Target: DUF5666 domain-containing protein from Bacteroidota

Target sequence: MKPTCIAYTNTNEYNIQTCGFSIRPLKNKLYSDEKTILFVLAIFVSCSLMKADPAKKVNVTYQDGKLKVEALHKVRNASNHFIDQVVVKVNGKEMKTIRLDKQTSTASQLVEIELPDLKKGDQIEVVTRCNEFGKKNGKLIL

Starting nanobody, numbered sequentially along the chain: QVQLVETGGGLVQPGGSLRLSCTASGFTFSKRIMTWYRQAPGKQRELVAVISASGRKTNYTDSVRGRFTISRDNTKNMVYLQMNSLKPEDTAVYYCNVLYSDSWGQGTQVTVSS

Computed backbone of the complex, before any changes:
Amino acid sequence: MKPTCIAYTNTNEYNIQTCGFSIRPLKNKLYSDEKTILFVLAIFVSCSLMKADPAKKVNVTYQDGKLKVEALHKVRNASNHFIDQVVVKVNGKEMKTIRLDKQTSTASQLVEIELPDLKKGDQIEVVTRCNEFGKKNGKLIL
Amino acid sequence: QVQLVETGGGLVQPGGSLRLSCTASGFTFSKRIMTWYRQAPGKQRELVAVISASGRKTNYTDSVRGRFTISRDNTKNMVYLQMNSLKPEDTAVYYCNVLYSDSWGQGTQVTVSS
Repeated sequence: MKPTCIAYTNTNEYNIQTCGFSIRPLKNKLYSDEKTILFVLAIFVSCSLMKADPAKKVNVTYQDGKLKVEALHKVRNASNHFIDQVVVKVNGKEMKTIRLDKQTSTASQLVEIELPDLKKGDQIEVVTRCNEFGKKNGKLIL
Repeated sequence: QVQLVETGGGLVQPGGSLRLSCTASGFTFSKRIMTWYRQAPGKQRELVAVISASGRKTNYTDSVRGRFTISRDNTKNMVYLQMNSLKPEDTAVYYCNVLYSDSWGQGTQVTVSS
């Protein structure tokens, strides 16, 4: 009954946006409801949900002119699946973009960024991105 | 140095199809998200499609969703854009890129006209 990218119906409840292949009704107009329910589970075999894989949480701290970013992001292969971008915004302005070529460990991406001129009251937003899609931010007010 | 070479553009009638190709070098291709952009005359360059490093995940701007398909071959360092049901508003120079690159190829012209 779930009209996901693999086992899904055409439902109004699901946002099927990242499936790179066409999901075609088997019938002339639309899947019949009873056949759609039963055979959507079977026929959507190859279309999995193309879910983003963001960090679970992004912890941000600042001390001694350095911003420390910890993106909690569990992966099987830190060399091929990782948080590949960290963008630092200060008061809404993009200040730094860090590109990475592996993850620090299978559990998280750790990044230290030199930002010596931050002041009390500055609003810091750090946006992280996975190379398998997915963004997660962390925030800090100094 | 990042280098990108786009091919496969041409003149096609409305409703036609084209397949664009992009050969990439100067970076570890299989680790990076790849994109297609387009730029029509007098307009800003706009994102068209994006594909994850493994190629398992894709996304599209709304105007091309269901008509265009991005794919990649990580063994050949190539990214592709299959364009179906082409419309005159798809007329543009098409570019591939990797995020953060200030380097652009020459692009490939797609013209959809009667």

All complexes here are modelled, so every structure and binding outcome is a prediction rather than a measurement.

## Round 1

Q: With Lys31→Gly and Ile33→Leu in the binder's CDR1, is predicted binding stronger or weaker?

A: Far weaker, with no reliable placement on the target. In the parent sequence, Lys31 hydrogen-bonds to the backbones of target Ser79 and Asp101 and rests against Phe82, while Ile33 meets target Asn131 and Phe133. Glycine removes the lysine's reach and leucine moves a branch point; either could be responsible.

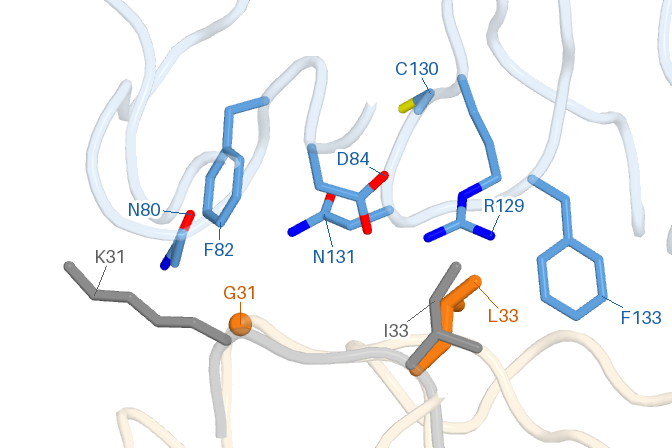
Lys31→Gly and Ile33→Leu near target Phe82, Asn131 and Phe133, with old side chains gray, new ones orange and target residues blue. These views use one predicted model apiece and draw its polar contacts as dashes; a bond that most other predictions lack is treated as absent in the text.

## Round 2

Q: How do Ile33→Val and, in CDR3, Leu99→Val alter modelled recognition of the target?

A: Recognition worsens sharply, and no dependable complex emerges. Each valine is a carbon shorter than the residue it replaces, so Ile33's contact with target Asn131 and Phe133, or Leu99's with target Arg129, may loosen.

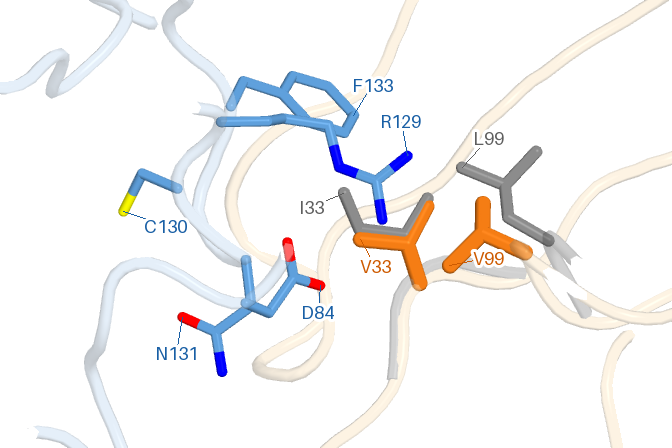
Ile33→Val and Leu99→Val overlaid on the parent's pose, near target Arg129, Asn131 and Phe133.

## Round 3

Q: True or false: a variant with Ser52→Leu and Ser54→His in CDR2 is predicted to bind about as well as the parent sequence?

A: False; it is predicted to bind far worse, and its position is uncertain. Both serines hydrogen-bond to target Glu132, and Ser52 also nestles against Phe133. Small hydroxyl groups suit a carboxylate at close range, and bulkier replacements may not fit.

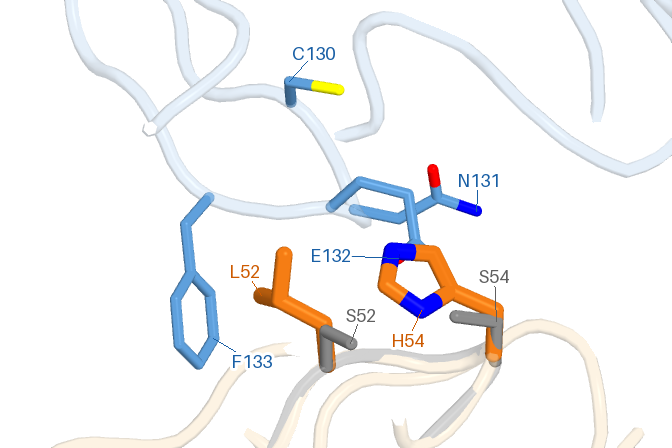
Ser52→Leu and Ser54→His overlaid on the parent's pose, beside target Glu132 and Phe133.

## Round 4

Q: What effect does Ser54→Arg have on computed affinity?

A: Affinity decreases. Arg54 keeps the backbone hydrogen bond to target Glu132, trades the serine's side-chain bond for a salt bridge, and reaches target His81. The binder repositions, bringing its Lys57 against target Met50. The added contacts do not explain the decline, though a short hydroxyl may hold Glu132 more precisely than a flexible arginine.

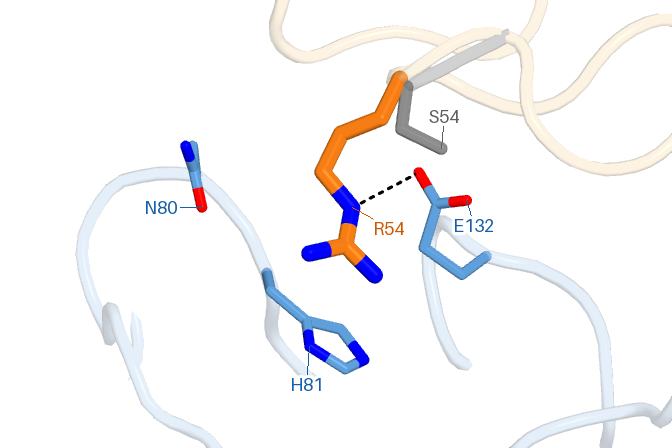
Ser54→Arg near target His81 and Glu132, with the parent overlaid on the new pose.

## Round 5

Q: Is Ser52→Val likely to improve, impair or maintain binding?

A: It likely impairs binding severely, leaving no trustworthy pose. Valine cannot supply the serine's hydrogen bond to target Glu132, and its branched side chain may crowd Phe133. This single substitution shows how sensitive position 52 is.

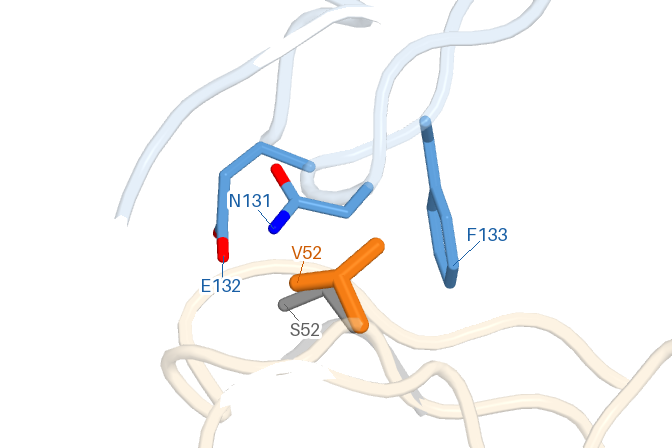
Ser52→Val overlaid on the parent's pose, beside target Asn131, Glu132 and Phe133.

## Round 6

Q: Which word fits predicted binding after Lys31→Tyr and Ser52→Arg: stronger or weaker?

A: Weaker, by a wide margin, with no convincing complex. Tyrosine lacks the amine that lysine offers to the backbones of target Ser79 and Asp101. Arginine complements target Glu132 in charge but is probably too large for the serine's place. Their separate effects are unknown.

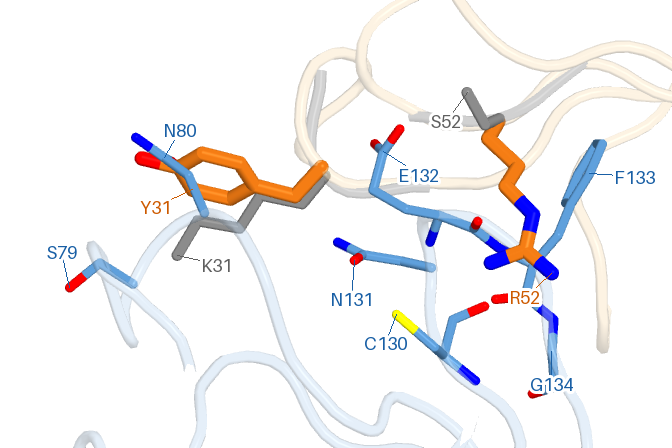
Lys31→Tyr and Ser52→Arg overlaid on the parent's pose, near target Ser79, Asn80, Glu132 and Phe133.

## Round 7

Q: What do Ser52→Arg and Asn59→Gln, both in CDR2, do to modelled recognition?

A: Recognition worsens greatly, and the binder again cannot be placed reliably. Asn59 only grazes target Phe133, and glutamine is chemically similar. Losing Ser52's close fit against target Glu132 is the likelier cause, consistent with round 5.

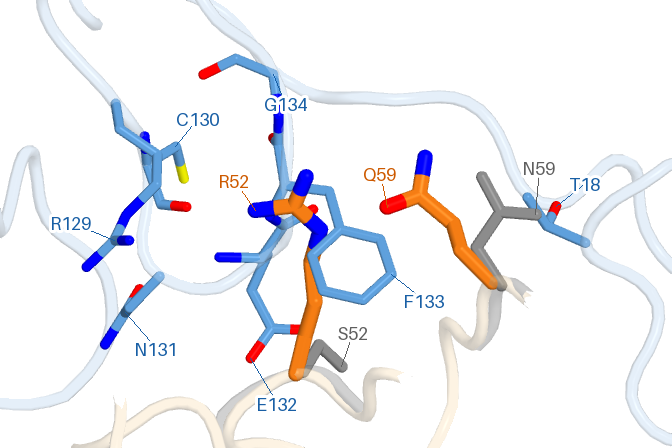
Ser52→Arg and Asn59→Gln overlaid on the parent's pose, near target Glu132 and Phe133.

## Round 8

Q: True or false: the Leu99→Glu variant and the parent sequence bind about equally in the prediction?

A: False; the variant is predicted to bind better. Leucine merely leans against target Arg129, whereas glutamate forms a salt bridge with it. That pairing apparently outweighs any repulsion from nearby target Asp84. Glu99 joins the parent sequence.

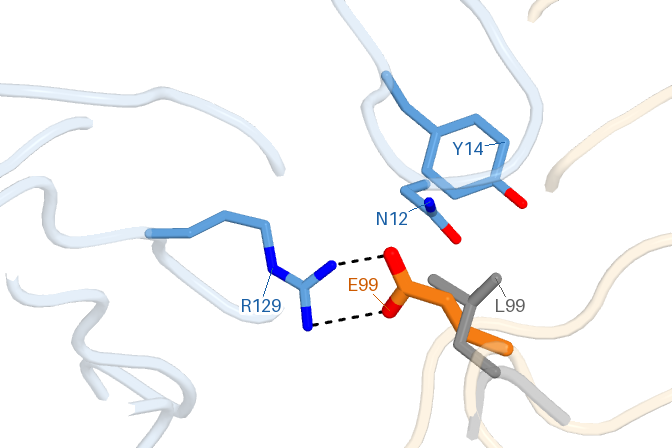
Leu99→Glu near target Tyr14 and Arg129, with the parent overlaid on the new pose.

## Round 9

Q: How is computed affinity affected by Tyr100→Gly in CDR3?

A: There is no discernible effect. The tyrosine lies against target Arg99, while glycine hardly reaches it and the binder settles differently. The ring therefore seems to contribute little. With no gain, the parent sequence keeps Tyr100.

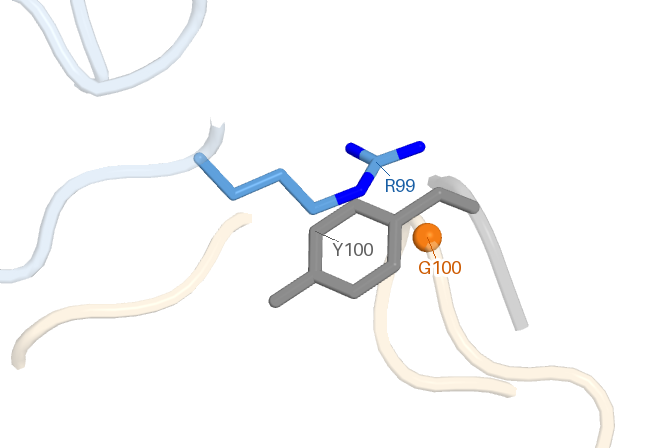
Tyr100→Gly beside target Arg99.

## Round 10

Q: Would you expect Ile33→Thr with Tyr100→Phe to improve, impair or maintain binding?

A: The pair likely impairs binding greatly. Thr33 keeps the contact with target Phe133 but loses Asn131. The binder moves, and its Ala53 loses a backbone hydrogen bond to target Glu132, although Phe100 now touches target Gln85 and Arg129 as well as Arg99. Since position 100 tolerates even glycine, the smaller, polar threonine is the stronger suspect.

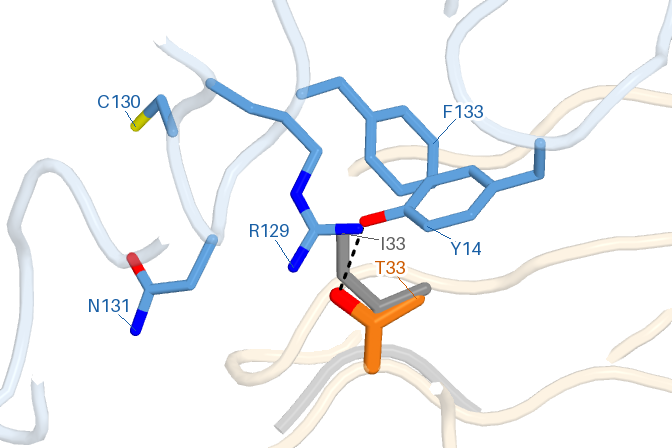
Ile33→Thr near target Arg129, Asn131 and Phe133.

## Round 11

Q: Is predicted binding stronger or weaker with Val50→Met and Lys57→Gly in CDR2?

A: Stronger. Binder Met50 retains valine's contact with target Phe133 but not Tyr14. Glycine gives up the lysine's hydrogen bonds to the backbones of target Lys51 and Glu132, and only brushes Tyr14, Met50 and Phe133 on the target. The binder shifts, and its Ala53 loses the bond to Glu132.

These losses do not account for the gain. Flexible methionine may fit the Phe133 ring better, but neither substitution is tested alone. Both enter the parent sequence.

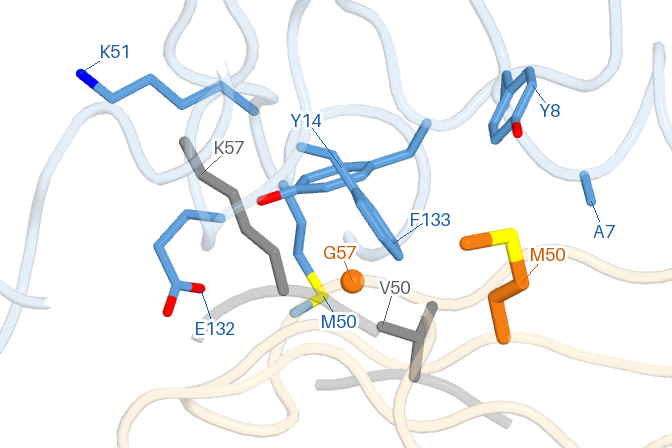
Val50→Met and Lys57→Gly near target Tyr14, Met50, Lys51, Glu132 and Phe133.

## Round 12

Q: How does modelled recognition respond to Arg32→Lys in CDR1 together with Ser54→Arg?

A: Recognition worsens. Arg32 hydrogen-bonds to the backbone of target Leu100, whereas the shorter lysine only skims Asp101. Arg54 again exchanges the serine's side-chain hydrogen bond for a salt bridge with target Glu132. In the altered pose, binder Tyr100 gains a hydrogen bond to target Gln85. Round 4 suggests Arg54 could explain the decline by itself, leaving Lys32's role unclear.

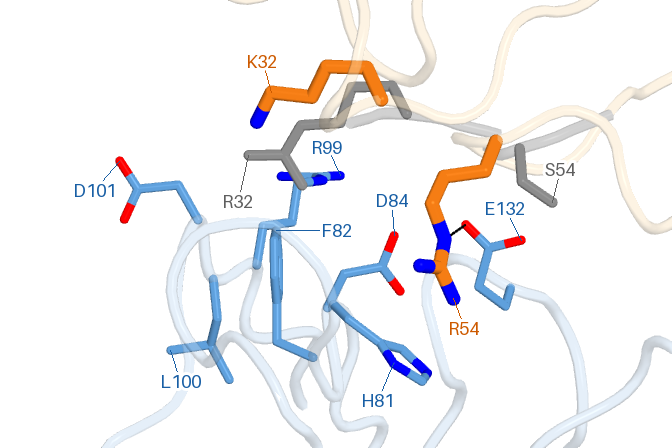
Arg32→Lys and Ser54→Arg near target Leu100, Asp101 and Glu132.

## Round 13

Q: True or false: Gly57→Arg with Tyr100→Asp leaves predicted binding about equal to the parent sequence's?

A: True, about equal. Arg57 forms a salt bridge with target Glu132 and lies along Lys51, Ala52 and Phe133. Asp100 pairs with target Arg99 and Arg129 and hydrogen-bonds to Gln85. As the binder adjusts, its Ala53 regains the bond to Glu132, but its Arg32 loses the one to target Leu100. That loss, or the cost of stripping water from charged groups, may offset the gains. Neither substitution is kept.

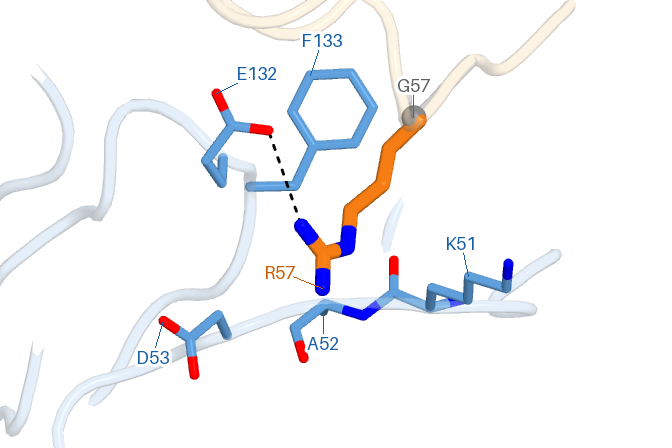
Gly57→Arg near target Lys51, Ala52, Glu132 and Phe133, with the parent overlaid on the new pose.

## Round 14

Q: What is the effect of Arg56→Lys, in CDR2, on computed affinity?

A: None that is discernible. Arg56 has only glancing contact with target Met50 and Glu132. After the binder shifts, Lys56 hydrogen-bonds through its backbone to target Lys51. The charge is conserved and both side chains seem peripheral, which may explain the tie. The parent sequence is unchanged.

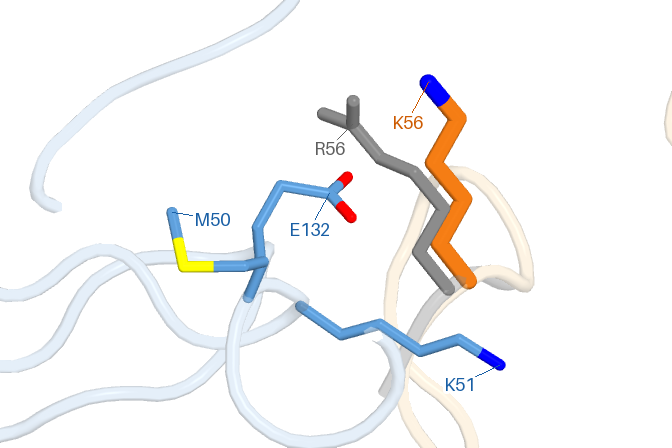
Arg56→Lys near target Met50, Lys51 and Glu132.

## Round 15

Q: Are Arg56→Lys and Gly57→Arg together likely to improve, impair or maintain binding?

A: They likely improve it. Where glycine offered almost nothing, Arg57 stretches along target Met50, Lys51, Ala52 and Phe133, hydrogen-bonds to the target Met50 backbone and forms a salt bridge with Glu132. The binder resettles, restoring its Ala53 bond to Glu132, while Lys56 just skirts target Leu49 and Glu132.

Lys56 alone is neutral, which points to Arg57. However, Arg57 brings no net gain in round 13, so its benefit may depend on accompanying residues. Both substitutions are carried forward.

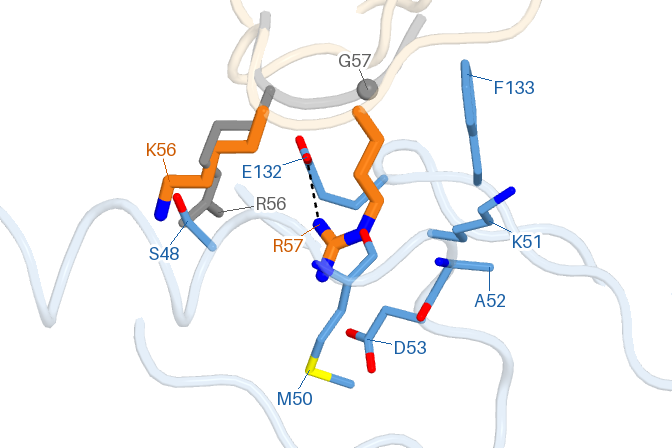
Arg56→Lys and Gly57→Arg near target Met50, Lys51, Ala52, Glu132 and Phe133.

## Round 16

Q: Do Ser52→Lys and Arg57→Lys make predicted binding stronger or weaker?

A: Much weaker, with no credible pose. Lysine at 57 keeps the charge but lacks arginine's broad hydrogen-bonding group for target Met50 and Glu132. Still, the starting design docks with Lys57, so suspicion falls mainly on replacing the compact Ser52 beside Glu132.

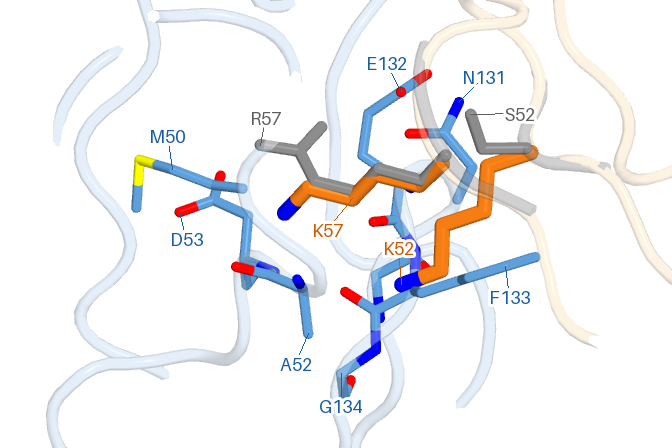
Ser52→Lys and Arg57→Lys overlaid on the parent's pose, near target Met50, Glu132 and Phe133.

## Round 17

Q: How do Arg57→Gln and Glu99→Tyr change modelled recognition?

A: Recognition worsens dramatically. Gln57 touches target Lys51 and Phe133 and hydrogen-bonds to the Lys51 backbone, but loses the salt bridge with Glu132. Tyr99 rests on target Arg129 without pairing with its charge. Binder Ala53 also loses its bond to Glu132, and a new salt bridge from binder Arg32 to target Asp101 evidently does not compensate. Either lost charge pair, or both, may matter.

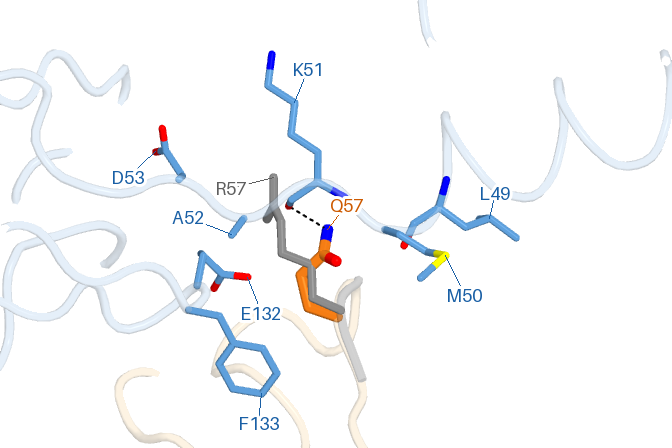
Arg57→Gln near target Met50, Lys51, Glu132 and Phe133.

## What this target wants

The best design comes from round 15 and carries Val50→Met, Arg56→Lys, Lys57→Arg and Leu99→Glu. It is predicted to bind far better than the starting nanobody, with a confidently modelled interface.

Final sequence: QVQLVETGGGLVQPGGSLRLSCTASGFTFSKRIMTWYRQAPGKQRELVAMISASGKRTNYTDSVRGRFTISRDNTKNMVYLQMNSLKPEDTAVYYCNVEYSDSWGQGTQVTVSS

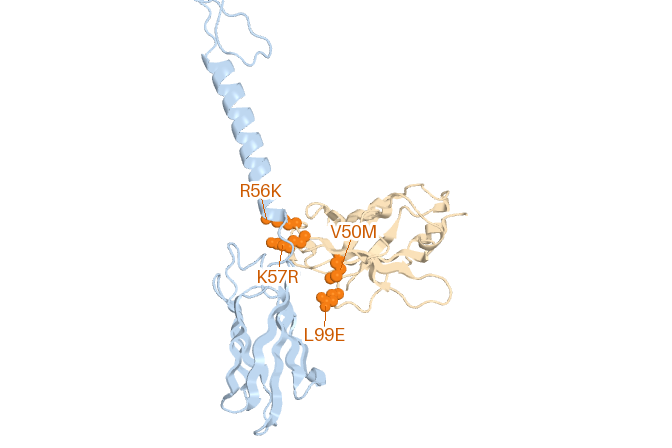
The final complex, with the target pale blue, the binder pale orange and side chains that differ from the start as orange spheres.

The predictions favor a binder that grips the target's Asn131 loop through Glu132 and on to Phe133 at the adjoining strand. Small serines at binder positions 52 and 54 hydrogen-bond to Glu132, and Ala53 between them bonds backbone to backbone with Asn131. Hydrophobic Ile33 and Met50 cover Phe133, while Arg57 reaches Glu132 and the target's Met50 to Ala52 loop.

Glutamate at binder position 99, opposite target Arg129, is the only gain traced to a single substitution. Lys31 and Arg32 bond to the target backbone and seem worth keeping, though neither is varied alone. Positions 56 and 100 appear more forgiving.

The predictions disfavor every tested replacement of Ser52, arginine at 54 and, less certainly, changes to Ile33. An extra salt bridge does not guarantee better predicted binding, especially when it displaces a small, well-placed hydrogen-bonding side chain.